Interviewer: The target is acyl carrier protein from Rhodovibrio: MTTFEQVREVLASTLQLGDSVKTFTPETGLLDEIPEFDSMAVVNVVAGLEEHFDIVIDDEELTAEHFATLGSLTVFVDDKLTANAA

The starting nanobody, numbered sequentially along its chain, is: QVQLVESGGGSVQAGGSLRLSCAASGSTISDYAMAWFRQAPGKGREGVAVIDSDASYADAVKGRFTISQDNAKNTLYLQMNSLKPEDTAMYYCAAKRKNPNNPFVPFGPRNAYWGQGTQVTVSS

Modelled complex:
């Protein structure tokens, strides 16, 4: 599975979105776009990403821009995976 | 350097109430965003409630659970009412240093301070 598909699955499981995530694209808005993506959603999505990808995410690494769309979140995860592989 | 110790867990019948406590030492909890997480058997750890400036709750517990803190006692609380069997889990207290330059307060299992947990069991 691609990073995009894996991030989408983490969102589906943590936000309980089910099969509706299959319509999501990199342009799909998250933070401030859908009501399911509130402050608690950020907490749970970060925990899910760390568990799924076996990475550590510090608070100074995250910005609202990373959660703007599914695409921007995917790029953040890709960057973390590349940095951790080094 | 904050140490967190949870207490107040136990067994209760559905519809009952419990109040969890998380005593903090080593630092003042007012400098931290504080949260409760839970982990049911066979599931990942999930956020239940967070308090930073305001309280925020998972949908499954809204209207039933209340997070609060007493800065004089350096203690975080979770009041759990109308408990359901699905609330059965190990409950963990977590602390993450506030960052006023970033409005997010992420709690990852590996980048926050965590207690050892207290078990809550709800019988039908």
């Amino acid at each position: 599975m691609t990073t995009f598909e894996q991030v989408r699955e983490v969102l589906a499981s943590t936000l309980q979105l089910g099969d509706s995530v299959k319509t999501f694209t990199p342009e799909t808005g998250l933070l401030d776009e859908i009501p399911e993506f509130d402050s608690m959603a950020v907490v749970n999505v970060v925990a899910g990403l760390e568990e799924h990808f076996d990475i550590v995410i510090d608070d100074e690494e995250l910005t609202a821009e990373h959660f703007a769309t599914l695409g921007s979140l995917t790029v953040f995860v890709d960057d973390k995976l590349t940095a951790n592989a080094a | 350097q904050v140490q967190l110790v949870e207490s107040g867990g136990g067994s209760v019948q559905a519809g009952g109430s419990l109040r969890l406590s998380c005593a903090a030492s080593g630092s003042t909890i007012s400098d931290y965003a504080m949260a409760w997480f839970r982990q049911a058997p066979g599931k990942g750890r999930e956020g239940v409630a967070v308090i930073d400036s305001d309280a925020s709750y998972a949908d499954a517990v809204k209207g039933r659970f209340t997070i609060s803190q007493d800065n004089a006692k350096n203690t975080l609380y979770l009041q759990m009412n109308s408990l359901k069997p699905e609330d059965t889990a190990m409950y963990y207290c977590a602390a993450k240093r506030k960052n006023p330059n970033n409005p997010f307060v992420p709690f990852g299992p590996r980048n926050a301070y965590w207690g050892q947990g207290t078990q809550v069991t709800v019988s039908s």

Designer: Every structure and every effect on binding we discuss is computed, not measured.

Interviewer: How do N to D at position 102 and G to A at position 108, in the binder's CDR3, affect binding strength?

Designer: Predicted strength is about the same, so the starting design remains our template. Its N102 hydrogen-bonds to the backbone of target D59 and L62, and its G108 grazes target E50. The mutant has no reliable pose, so its contacts are unknown.

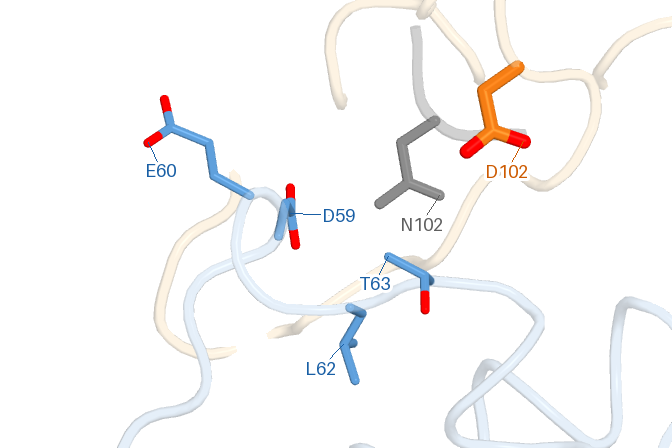
N to D at position 102 near target D59 and L62, with the old side chain gray, the new one orange and target residues blue. Throughout, dashed lines are the polar contacts of just the one model drawn; only those that persist from model to model count as bonds in the text.

Interviewer: What follows from N to V at position 102 with F to Y at position 104?

Designer: Predicted binding becomes weaker. Binder F104 sits against target L31, V42, T63, A64 and F67, a largely nonpolar patch. Burying a hydroxyl there may be costly, but the new pose is uncertain and the valine could also contribute.

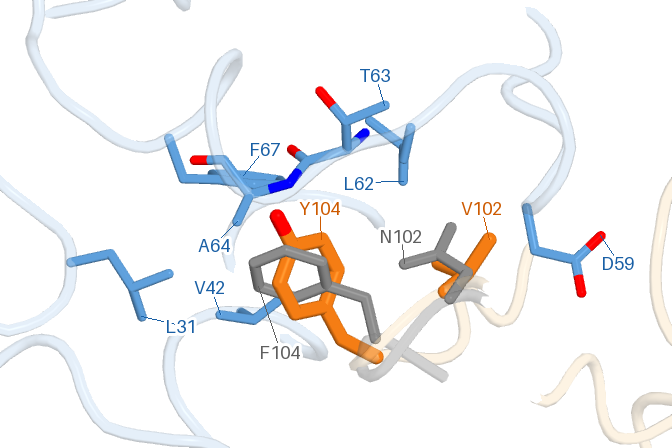
N to V at position 102 and F to Y at position 104, near target V42, D59 and F67.

Interviewer: True or false: R to S at position 110, in CDR3, changes binding very little.

Designer: True, as modelled. Binder R110 forms a salt bridge with target D54 and rests on V56, whereas serine only brushes target E50 and V56. That bridge appears dispensable.

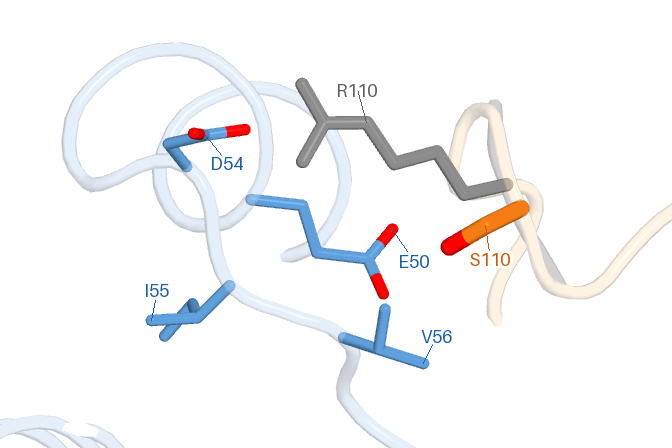
R to S at position 110, beside target E50, D54 and V56.

Interviewer: Weaker or stronger: the binder with S to F at position 56, in CDR2?

Designer: Neither, in the predictions. The serine has only marginal contact with target S39 and M40. The ring cannot be placed reliably and shows no benefit.

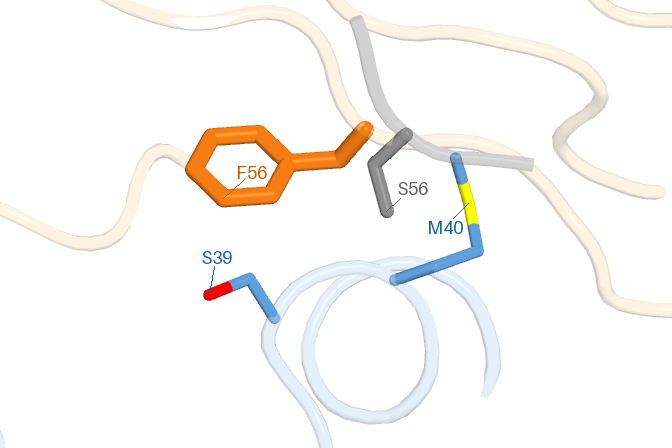
S to F at position 56, beside target S39 and M40.

Interviewer: Does R to Y at position 110 give the target a stronger partner?

Designer: No, a predicted weaker one, with no dependable pose. Serine gives up the bridge to target D54 without penalty, so I suspect the rigid ring fits poorly near target V56.

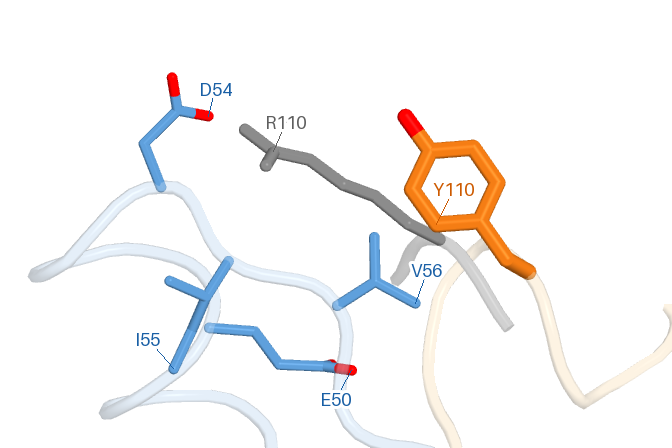
R to Y at position 110, near target D54 and V56.

Interviewer: What is the impact of F to K at position 104?

Designer: Predicted binding strength decreases. The lysine's placement is unresolved, but the patch around target L31, V42 and F67 probably prefers a hydrophobic ring to a charge that must shed water to enter.

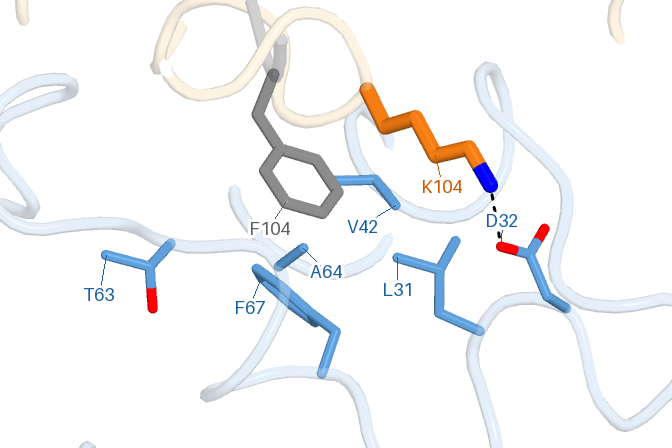
F to K at position 104, among target L31, V42, A64 and F67.

Interviewer: What consequence does N to H at position 111, in CDR3, have?

Designer: Essentially none for computed binding. Binder N111 hydrogen-bonds to target E50 and the backbone of I57. Histidine may replace those bonds, or they may matter little; without a trustworthy pose I cannot say.

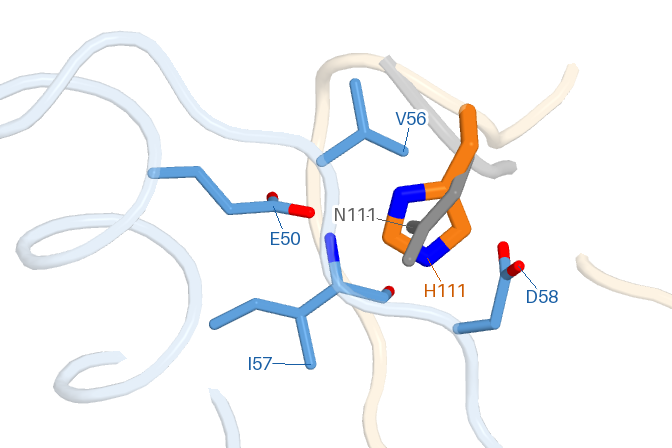
N to H at position 111, near target E50 and I57.

Interviewer: True or false: N to M at position 102 with P to K at position 109 hardly changes binding.

Designer: True, by prediction, and the template stays. Methionine trades the asparagine's hydrogen bonds for packing against target L62. Lysine keeps proline's contact with target E50 and bonds to it through its own backbone. Binder V50 and P103 gain contacts with target V43 and A64, respectively, while binder R110 loses its bridge. Gains and losses may cancel.

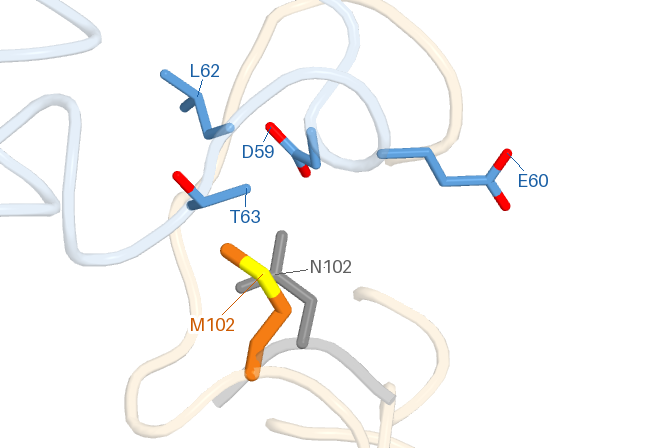
N to M at position 102, near target D59 and L62.

Interviewer: Weaker or stronger: Y to R at position 57, in CDR2, with F to D at position 104?

Designer: Weaker, the predictions say, with the pose unclear. Binder Y57 only skims target M40, so a carboxylate facing the nonpolar patch is the likelier cause, though this pair cannot establish that.

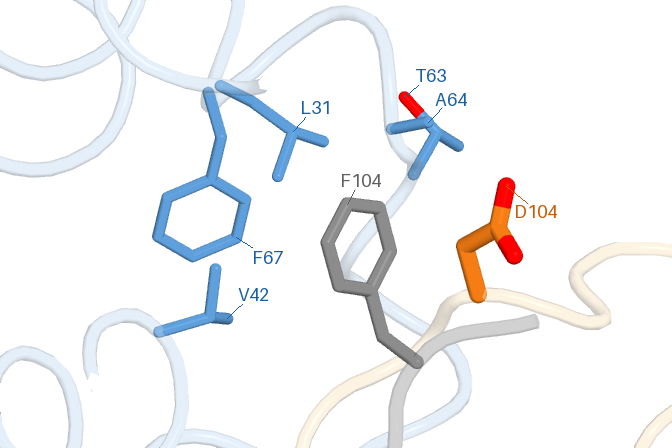
F to D at position 104, among target L31, V42 and F67.

Interviewer: Do P to T at position 106 and N to L at position 111 make a stronger partner?

Designer: Yes, a stronger one is predicted, and it becomes the template. Binder P106 lies against target V46, D59 and L62. Threonine keeps the first two contacts and adds hydrogen bonds with D59, helped by a hydroxyl and a backbone NH that proline lacks. Leucine exchanges the asparagine's hydrogen bonds for packing against target V56 and D58. Binder N99 also gains a bond to target E60, while binder N102 loses its bond to target L62. Either substitution, or both, could be responsible.

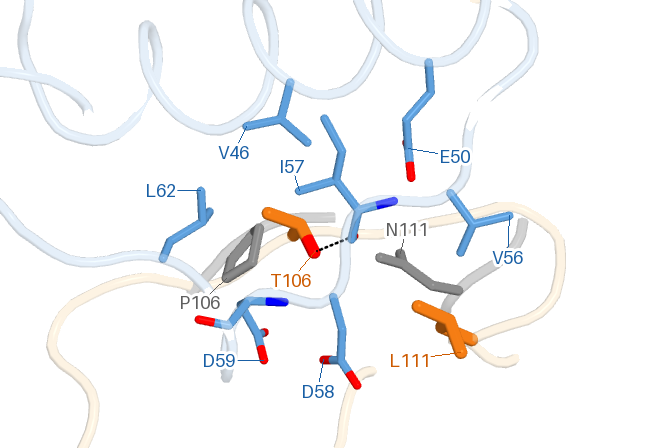
P to T at position 106 and N to L at position 111, near target V46, V56, D58 and D59.

Interviewer: What is the impact of D to N at position 52, in CDR2, with F to Y at position 107, in CDR3?

Designer: Predicted binding strength increases, and both join the template. Position 52 makes no persistent target contact before or after, and either ring at 107 rests on target V43. Binder R45 gains a salt bridge with target E50. Removing a negative charge may suit this acidic target, but the local contacts don't explain the gain.

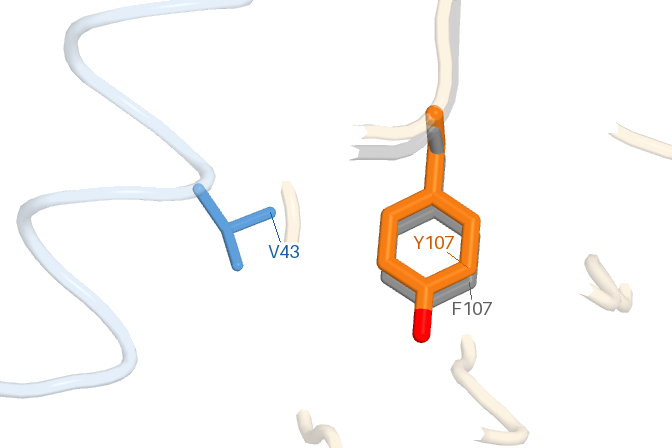
F to Y at position 107, beside target V43.

Interviewer: What happens with N to Y at position 102 and F to M at position 104?

Designer: Modelled binding becomes far weaker. Tyrosine lies against target D59 and E60 instead of bonding to the D59 backbone, and binder N99 loses its bond to E60. Methionine keeps most of the ring's contacts but misses target L31. Both the polar and nonpolar losses may count.

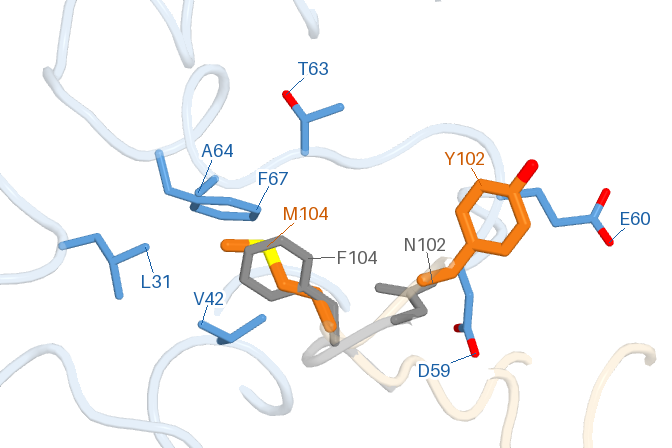
N to Y at position 102 and F to M at position 104, near target L31, D59, E60 and F67.

Interviewer: True or false: V to L at position 105, in CDR3, makes little difference.

Designer: False; predicted binding deteriorates sharply. Both side chains merely graze target V43 and D59. Elsewhere, binder R45 and K96 lose salt bridges to target E50 and D58, and binder S56 loses its hydrogen bond to the target M40 backbone. Perhaps the beta-branched valine holds the loop in a shape that seats the whole binder.

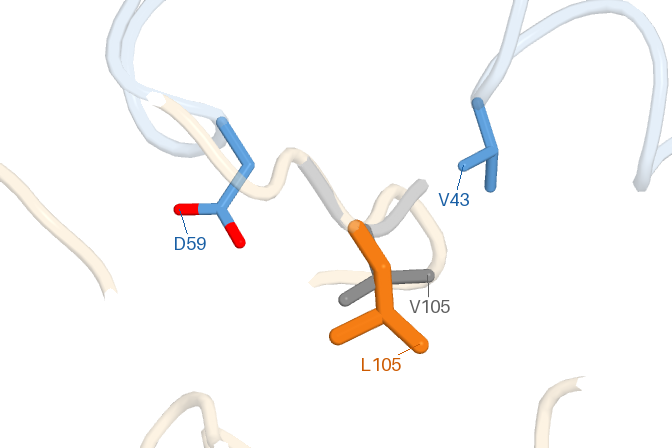
V to L at position 105, near target V43 and D59.

Interviewer: Weaker or stronger: Y to R at position 57 with N to L at position 99?

Designer: Much weaker, as computed. In CDR3, leucine touches target D59 and E60 but cannot reproduce the hydrogen bond to E60. Position 57 shifts its faint contact from target D38 and M40 to S39. The binder's R45 bridge and S56 bond disappear, as does its F104 contact with target L31. I cannot separate the two substitutions' effects.

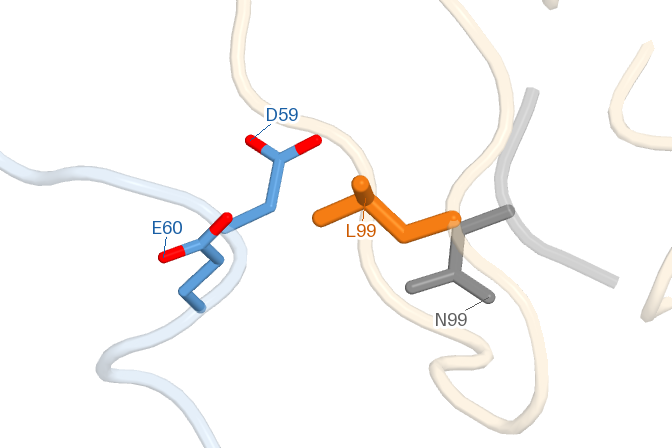
N to L at position 99, beside target D59 and E60.

Interviewer: Do T to D at position 106 and G to H at position 108 give a stronger partner than the template?

Designer: No, a far weaker one is expected, and its pose is uncertain. Binder T106 contacts target V46 and bonds to the backbone of I57 and D59, while binder G108 scarcely reaches target E50. Aspartate might be repelled by target D58 and D59, but this mutant alone cannot assign blame.

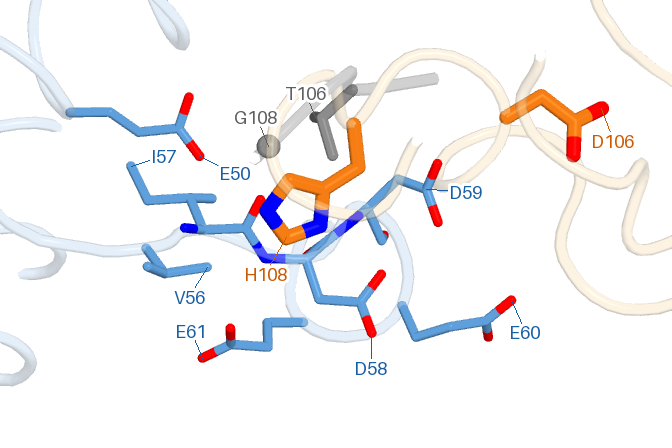
T to D at position 106 and G to H at position 108, laid onto the template's pose near target E50, V56, D58 and D59.

Interviewer: How does N to H at position 102 affect binding strength?

Designer: Predicted strength decreases. Histidine leans on target E60 and gives up the bond to the D59 backbone. The binder loses its N99 bond and R45 bridge, and its S56 bond moves from target M40 to S39. Since the earlier aspartate and methionine mutants hold level, the trouble may be a ring crowding target E60.

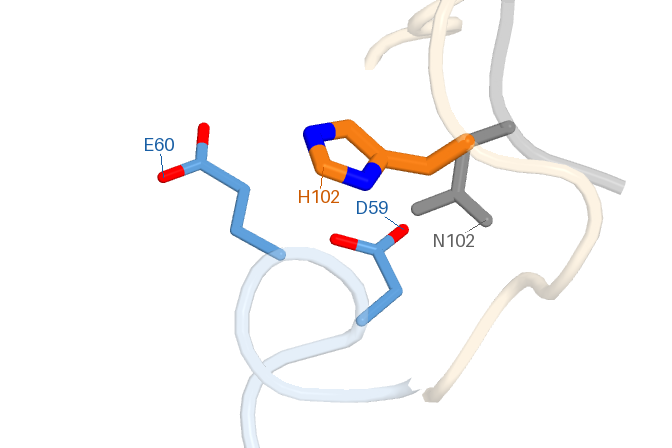
N to H at position 102, beside target D59 and E60.

Interviewer: What consequence does G to H at position 108 have alone?

Designer: Predicted binding becomes far stronger, and this mutant becomes the template. Where glycine hardly meets target E50, histidine packs against both E50 and V56, plausibly filling vacant space. That points to the aspartate at binder position 106 as the problem in the earlier pair.

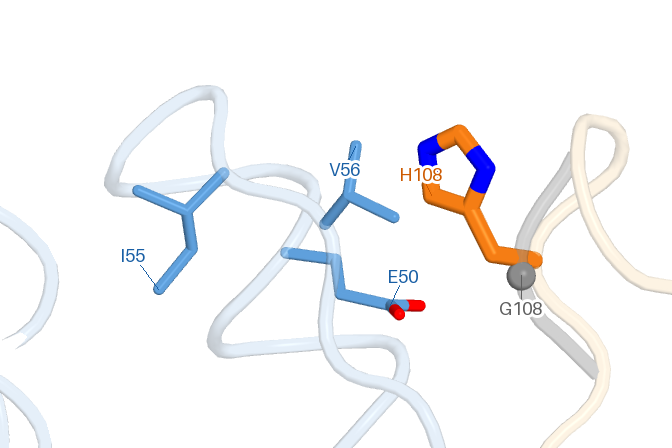
G to H at position 108, near target E50, I55 and V56.

Interviewer: Which design is best overall?

Designer: This template, with a confidently modelled interface and far better predicted binding than the start. It carries N52, T106, Y107, H108 and L111: QVQLVESGGGSVQAGGSLRLSCAASGSTISDYAMAWFRQAPGKGREGVAVINSDASYADAVKGRFTISQDNAKNTLYLQMNSLKPEDTAMYYCAAKRKNPNNPFVTYHPRLAYWGQGTQVTVSS

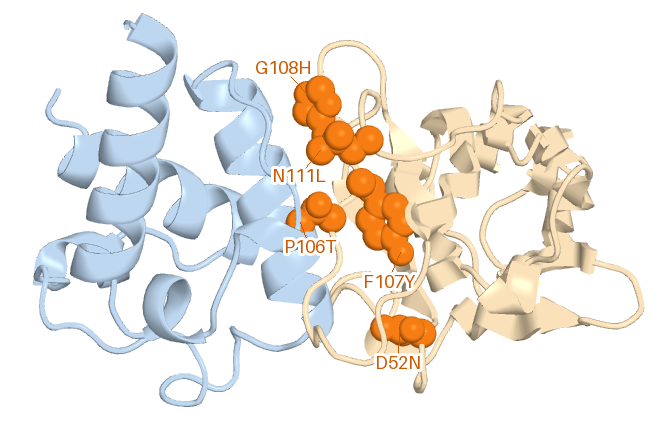
The whole final complex, with the target pale blue, the binder pale orange and side chains that differ from the start as orange spheres.

Interviewer: What does this target want from a binder?

Designer: The predictions favor a CDR3 that combines nonpolar packing with neutral hydrogen-bonding groups. Binder F104 covers the patch around target L31, V42 and F67, while the small polar N99, N102 and T106 of the binder engage the acidic stretch around target D59 and E60. Histidine at 108 gives the clearest individual gain, and it joins binder L111 and R110 around target V56.

Supporting these, the binder's aromatic F37 and Y107 cover target V43, its V50 and S56 hold target M40, and its G47 backbone bonds to target N44. Binder K62 pairs with target D38, and binder K96 with target D58 and D59.

On the binder, the predictions argue against a charge at 104, leucine at 105, tyrosine at 110 and rings at 102. Less certainly, because the evidence comes from paired substitutions, they disfavor other replacements at 104, leucine at 99 and an acid at 106.